This page follows a nanobody of 113 residues through a series of edits against the LTD domain-containing protein from Acidocella, whose sequence here may be only one domain of the whole protein. Every structure and every verdict below was computed, with interface predictions standing in for affinities that nobody has measured. Residues were numbered sequentially along each chain, not by an antibody scheme.

Target sequence: MRIILRSVFLAASLLSGPGLTWAAIGVNADHGAVWQTTKIGETTQGFLEIHNNGTASDVLTGWDCPVAGATTLVDGAGKALTSLTIQPGQSVTLSANGPHLVLQSTHFTVDYGSLVPCSLTFRDAGDVGVYLNAVPAP

Starting nanobody sequence: QVQLQESGGGLVQAGGSLRLSCAASGNTFSTSAMGWYRQAPGKEREFVAAIMTSGITMYADSVKGRFTISRDNAKNTVYLQMNSLKPEDTAVYYCASFKYGYWGQGTQVTVSS

Structure prediction before any mutation:
């Protein structure tokens, strides 16, 4: 999966060069889900996990799910967020009871079993793709 | 208004390749993420690939490594290069413009064993 950034490496490194490392190891996202919709124009919620496998913090600063007319990141109370810091080694879960995505005014129905492509923008890792699997709303 | 026209489908033997094209008419192609979906008879439409305006590409697991999505904004065209085709790739393939909510009419791909 290209969403799992890898690695390593390259950078190539040099065995004896000034090192470096890397290692931008990446920030990746997985476990995407979105509640299905049945009508065009509905608003729905999106969820995922963000993993920072690197040695420095990174900051989620952007989010876009193109099926939506607008995508927002909100906290558990529904208040809009402008960023989210992910510490080294941290995994952050976007869930209905915490921070999560709101996909407003969807241009297509989000059909059960479909995958919805989204991108996340991180200050240091750049743009990271993730797709959300459409499931029934609880 | 945007119209999408797919082409390049057809009958191909397993292991073969096809390149699908989707030409967009209208004046705002370059501001939309584009994608390909497919639907086999009796099944739900499923995601195949997407290309964002930033250039990020994403693929369903079932096609990763075999299919490549690309776009040419000067020609208002998105492509799907399909290699190593399998019978389970048989479907109608639809181009989608996410920003405007449009589907193309679809192009049939049939992969014989």

In the starting model, the nanobody sat against a largely greasy patch of the target, made of strand residues around Leu115 to Ser119 and Asp127 to Tyr131, and of loop residues Pro66, Val67, His107 and Phe108. The second binding loop covered the middle: the binder's Met52 lay against the target's Pro66, Pro117 and Cys118, Met58 against Pro117, Gly129 and Val130, Ala50 against Pro117, and Ile56 against Asp127. In the third loop, Phe98 reached Pro66, Val67, Phe108 and Pro117, Ala96 touched Phe108, and the backbone of Lys99 hydrogen-bonded to His107. Ala33 in the first loop met Pro66. From the framework, Phe47 contacted Leu115 and Pro117, Trp103 contacted Phe108, and Asp61 hydrogen-bonded to Tyr131. This design was the first reference; each mutant was compared with the reference of its moment and replaced it only if it was predicted to be better.

Introducing glutamate in place of Ile56 together with valine in place of Met58 into the binder was predicted to decrease its affinity for the target by a large margin, so the reference stayed as it was. Both positions are in the second loop. Ile56 had rested on the target's Asp127 and Met58 on Pro117, Gly129 and Val130; the mutant's model was too uncertain to assign contacts to either replacement. A likely factor is that glutamate brought a negative charge towards the equally negative Asp127, but valine's smaller side chain may have mattered too, and the pair cannot be separated.

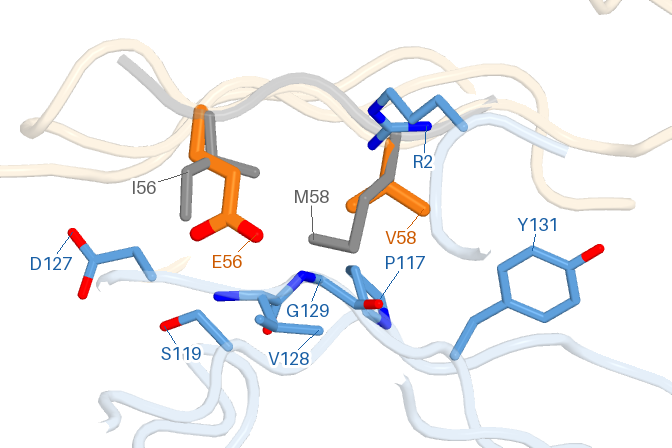
Glutamate in place of Ile56 and valine in place of Met58, with the old side chains in gray, the new ones in orange and the target's residues, including Pro117, Asp127 and Gly129, in blue. Here and below, any dashes link polar atoms that lie close in one sampled model; the description keeps to bonds found in a majority of the models.

It seems that tyrosine in place of Met58, when placed in the reference, was strongly unfavorable to predicted binding. The reference kept its methionine, a flexible, greasy side chain lying on the target's Pro117, Gly129 and Val130. With tyrosine there, the model gave no interface that could be trusted. Tyrosine is both bulkier and more polar than methionine, and either property might have suited this nonpolar spot poorly; this mutant alone could not say which.

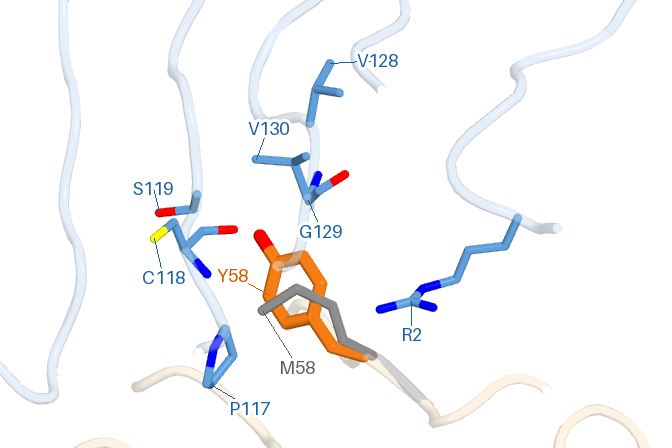
Tyrosine in place of Met58, shown near the target's Pro117, Gly129 and Val130.

Curator note: with serine in place of Ala50, the binder was predicted to bind the target about the same, and the reference was not changed. Position 50, at the start of the second loop, held a small side chain against the target's Pro117, and serine kept that contact. The two residues are close in size, which probably explains why the added hydroxyl made little difference.

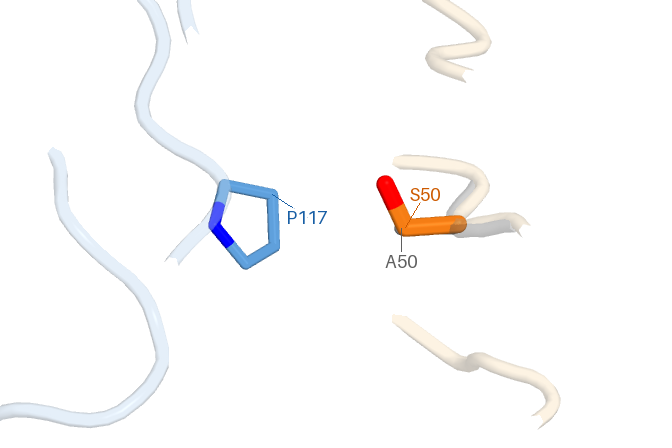
Serine in place of Ala50, shown with the target's Pro117.

Against the target, aspartate in place of Met52 made for a much worse binder by prediction, and the reference kept Met52. That methionine had covered the target's Pro66, Pro117 and Cys118 from the second loop. No dependable placement emerged for the aspartate. The probable reason is that a short, charged side chain is a poor substitute for a long, greasy one over two prolines.

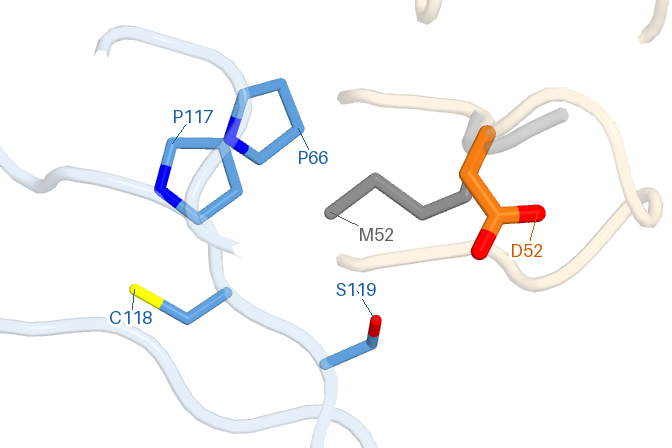
Aspartate in place of Met52, shown near the target's Pro66, Pro117 and Cys118.

Introducing arginine in place of Met52 and asparagine in place of Lys99 into the binder was predicted to decrease its affinity for the target sharply; neither edit was carried forward. Met52 had its contacts with Pro66, Pro117 and Cys118, while Lys99, in the third loop, had offered a backbone hydrogen bond to the target's His107. Neither new residue could be placed reliably. Arginine is long enough to span a similar area, but its charge would plausibly be costly in nonpolar surroundings. The share owed to asparagine is unknown.

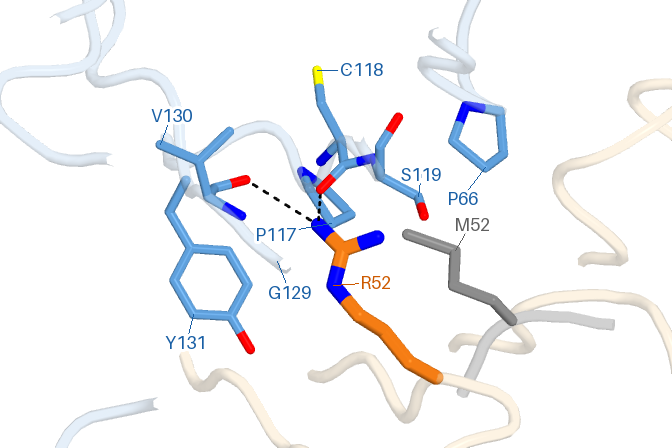
Arginine in place of Met52, shown near the target's Pro66, Pro117 and Cys118.

It seems that glutamate in place of Thr57 along with tryptophan in place of Met58, when placed in the reference, was highly unfavorable to predicted binding. The reference was retained. Thr57 had made no lasting contact with the target, whereas its neighbor Met58 lay on Pro117, Gly129 and Val130. The mutant's interface was not predicted with any confidence. Tryptophan's size may have been too much for the space methionine had filled, though the new negative charge next door could also have contributed.

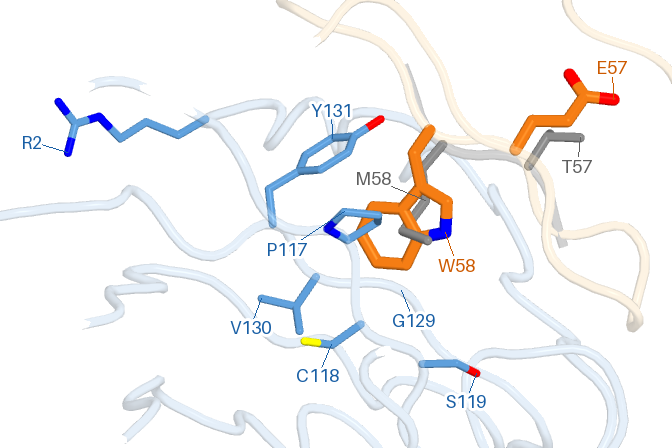
Glutamate in place of Thr57 and tryptophan in place of Met58, shown near the target's Pro117, Gly129 and Tyr131.

Curator note: with phenylalanine in place of Met58, the binder was predicted to bind the target about equally well, so the reference kept methionine. Phenylalanine held on to Pro117, Gly129 and Val130 and added the target's Tyr131, while the binder's Met52 lost its contact with Pro117. That exchange may be why the prediction barely moved. Set beside the tyrosine mutant, this result suggests that an aromatic ring was acceptable here and that tyrosine's hydroxyl was the likelier problem.

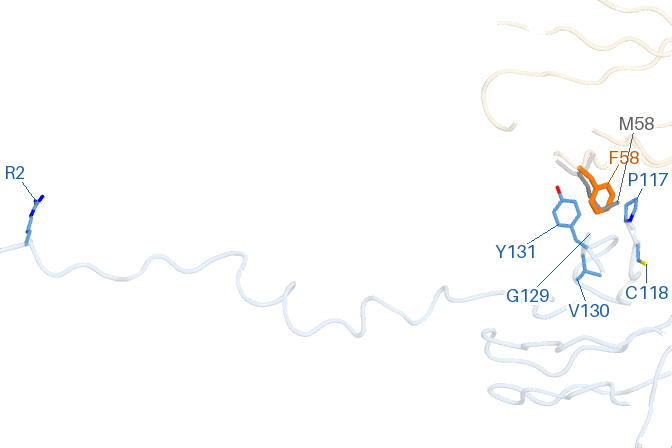
Phenylalanine in place of Met58, shown with the target's Pro117, Gly129, Val130 and Tyr131.

Against the target, glutamine in place of Met58 combined with valine in place of Phe98 made for a far worse binder by prediction, and the reference was left alone. The first edit put a polar amide where methionine had lain on Pro117, Gly129 and Val130. The second cut back a third-loop aromatic that had reached Pro66, Val67, Phe108 and Pro117. Neither replacement had a contact that could be relied on. Lost greasy surface at both sites is a reasonable explanation, but the damage cannot be divided between them.

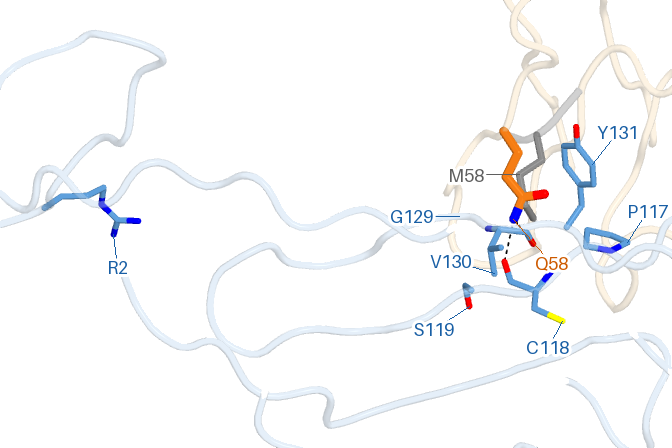
Glutamine in place of Met58, shown near the target's Pro117, Gly129 and Val130.

Introducing arginine in place of Ala96 and lysine in place of Ser97 into the binder was predicted to decrease its affinity for the target greatly, and the reference remained in place. Both residues are in the third loop, where Ala96 had rested on the target's Phe108 and Ser97 had only grazed it. The model found no convincing arrangement for the longer pair. Two large, positively charged side chains probably sat badly beside a nonpolar phenylalanine, although which of them did more harm was not tested.

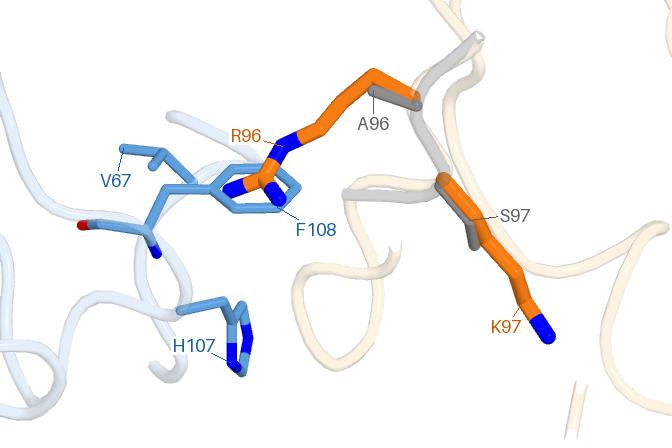
Arginine in place of Ala96 and lysine in place of Ser97, shown near the target's Val67, His107 and Phe108.

It seems that isoleucine in place of Met52, when placed in the reference, was unfavorable to predicted binding, a plain loss though not among the most severe. Met52 stayed. Its contacts with the target's Pro66, Pro117 and Cys118 shrank to a light touch on Cys118 and Ser119. Isoleucine is just as greasy but shorter, so reach as well as polarity appeared to matter at this position.

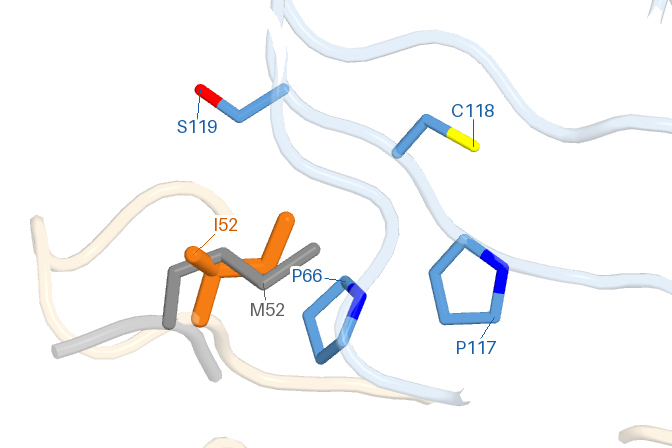
Isoleucine in place of Met52, shown near the target's Pro66, Pro117, Cys118 and Ser119.

Curator note: with glutamine in place of Thr57, the binder was predicted to bind the target much as before, and the edit was not kept. Neither threonine nor glutamine formed a steady contact with the target. A side chain that takes little part in the interface can plausibly be exchanged for another uncharged one at little cost.

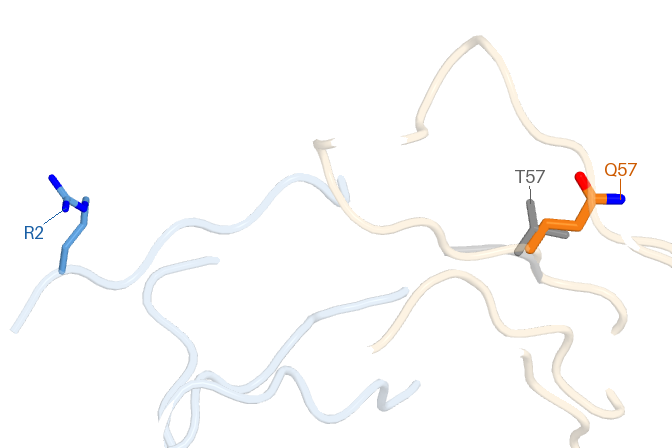
Glutamine in place of Thr57, shown with the target's Arg2.

Against the target, tyrosine in place of Phe98 made for a better binder by prediction, and it was carried forward into the reference. The new third-loop side chain touched the same four target residues as the old one: Pro66, Val67, Phe108 and Pro117. The only chemical difference was an added hydroxyl, which presumably helped, but the contacts do not show how.

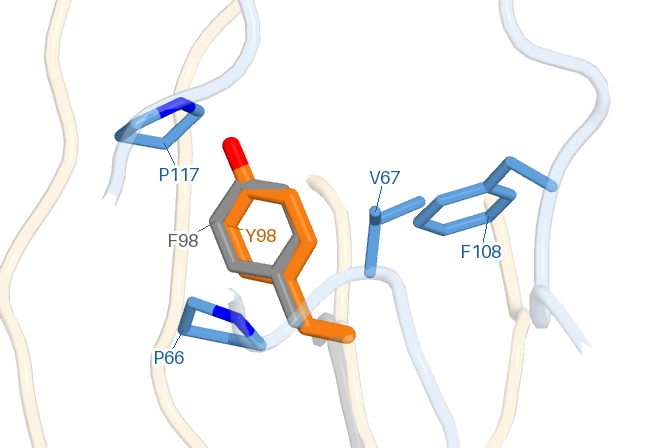
Tyrosine in place of Phe98, shown with the target's Pro66, Val67, Phe108 and Pro117.

Introducing tryptophan in place of Tyr98 and alanine in place of Gly101 into the binder was predicted to decrease its affinity for the target by a wide margin, so the reference kept Tyr98 and Gly101. Tyr98 had covered Pro66, Val67, Phe108 and Pro117, while Gly101 had made only faint contact with His107 and Phe108. No trustworthy interface was modelled for the pair. Tryptophan may have been too large for the site, but the extra bulk at position 101 could equally have been to blame.

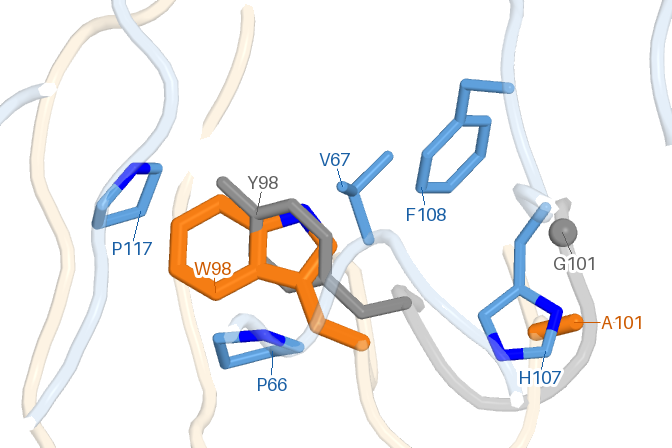
Tryptophan in place of Tyr98 and alanine in place of Gly101, shown near the target's Pro66, His107 and Phe108.

It seems that glycine in place of Tyr59 with lysine in place of Tyr98, when placed in the reference, was severely unfavorable to predicted binding. Both tyrosines stayed. In the reference, the backbone of Tyr59 hydrogen-bonded to the target's Tyr131, and Tyr98 lay across Pro66, Val67, Phe108 and Pro117. Neither interaction could be confirmed in the mutant. Exchanging an aromatic ring for a charged chain at position 98 is a likely cause, with the contribution of glycine left open.

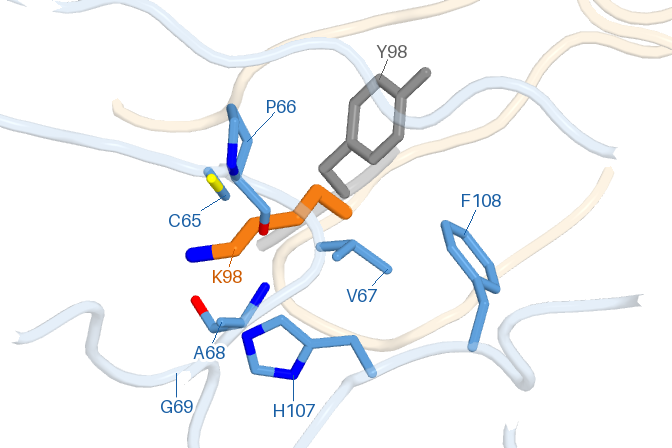
Lysine in place of Tyr98, shown near the target's Pro66, Val67 and Phe108.

Curator note: with leucine in place of Ile56, the binder was predicted to bind the target better, and leucine joined Tyr98 in the reference. The contact at this second-loop position moved from the target's Asp127 to its Ser119. Leucine and isoleucine are equal in size and greasiness and differ only in branching, so a better fit is possible, but the contacts alone do not account for the gain.

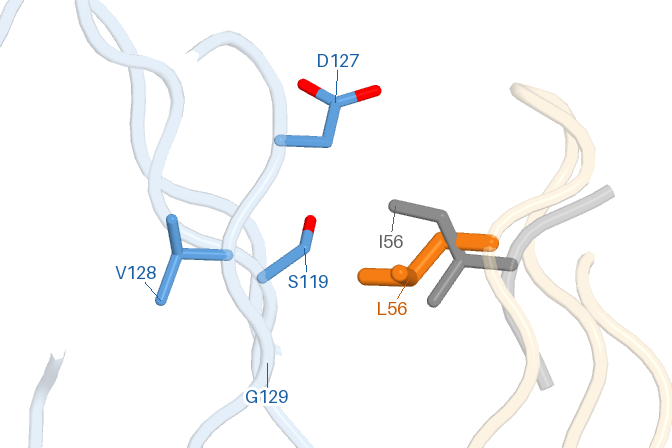
Leucine in place of Ile56, shown with the target's Ser119, Asp127 and Gly129.

Against the target, phenylalanine in place of Met52 together with isoleucine in place of Met58 made for a far better binder by prediction, and both edits entered the reference. Phe52 kept Pro66, Pro117 and Cys118 and added Ser119. Ile58 kept Pro117, Cys118, Gly129 and Tyr131 but gave up Val130. Around them, Leu56 gained Gly129, and Asp61 contacted and hydrogen-bonded to Tyr131; in return, Phe47 lost its contact with Tyr131 and Tyr59 its backbone hydrogen bond there. The broader aromatic surface at position 52 may have helped, but the two edits were never tried apart.

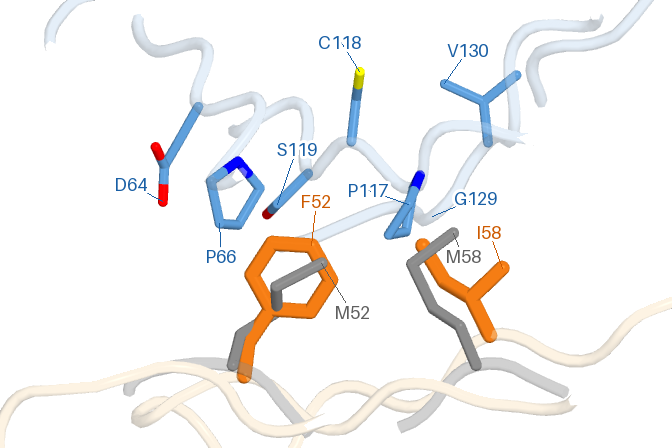
Phenylalanine in place of Met52 and isoleucine in place of Met58, shown with the target's Pro66, Pro117, Cys118 and Gly129.

Introducing phenylalanine in place of Tyr98 into the binder was predicted to decrease its affinity for the target, and the reference kept tyrosine. Phenylalanine still touched Pro66, Val67, Phe108 and Pro117, just as tyrosine had. Removing the hydroxyl therefore seemed to cost something that the contacts do not reveal, in keeping with the earlier comparison of the same two residues.

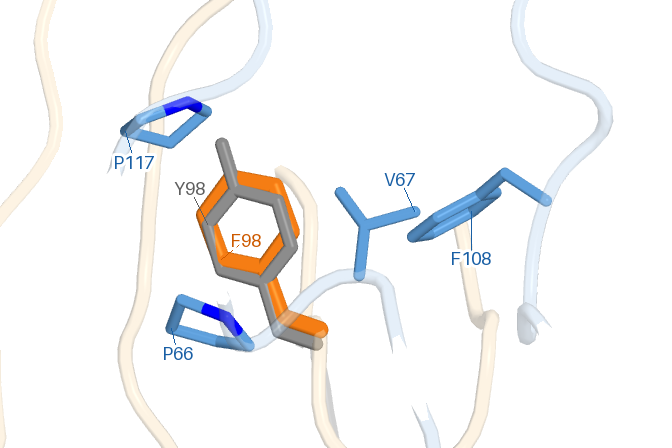
Phenylalanine in place of Tyr98, shown with the target's Pro66, Val67, Phe108 and Pro117.

The overall best was therefore the reference carrying Phe52, Leu56, Ile58 and Tyr98, predicted to bind far better than the starting design, with a confidently modelled interface.

Final nanobody sequence: QVQLQESGGGLVQAGGSLRLSCAASGNTFSTSAMGWYRQAPGKEREFVAAIFTSGLTIYADSVKGRFTISRDNAKNTVYLQMNSLKPEDTAVYYCASYKYGYWGQGTQVTVSS

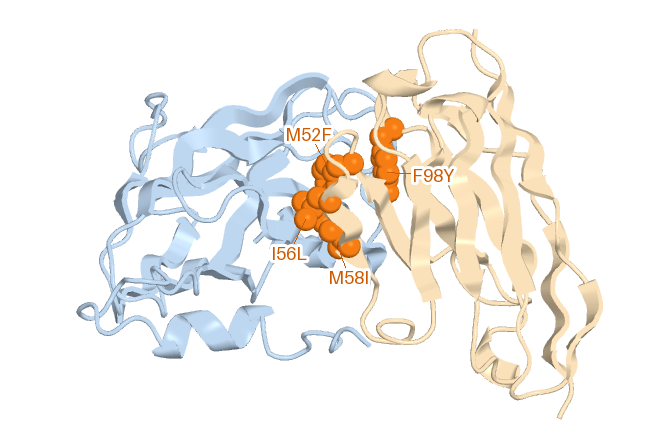
The whole final complex, with the target in pale blue, the binder in pale orange and the side chains that differ from the start as orange spheres.

Taken together, the predictions favor a binder that lays a greasy second loop over the target's Pro117 strand and sets an aromatic side chain from the third loop against Pro66, Val67 and Phe108. At binder position 52, they favor a large, nonpolar side chain: phenylalanine was part of the strongest pair, methionine was serviceable, isoleucine fell short and aspartate failed. Arginine also failed, though alongside another edit. Position 58 calls for a nonpolar residue as well. Methionine and phenylalanine were predicted to be about equal, and isoleucine did well alongside Phe52, while tyrosine alone was strongly disfavored. Valine, glutamine and tryptophan appeared there only in failed pairs, so their own effects remain uncertain.

At position 98, tyrosine was favored over phenylalanine in two different backgrounds; valine, tryptophan and lysine each failed there, but always with a second edit. Leucine was preferred to isoleucine at position 56, and a negative charge facing the target's Asp127 looks risky, though glutamate was never tested alone. Position 50 needs only something small, since alanine and serine scored alike, and position 57 accepted an uncharged swap. Large positive side chains at positions 96 and 97, beside the target's Phe108, are best avoided as a pair. Phe47, Asp61 and Trp103 kept contacts in the final model but were never varied, so keeping them is the cautious choice, not a tested rule.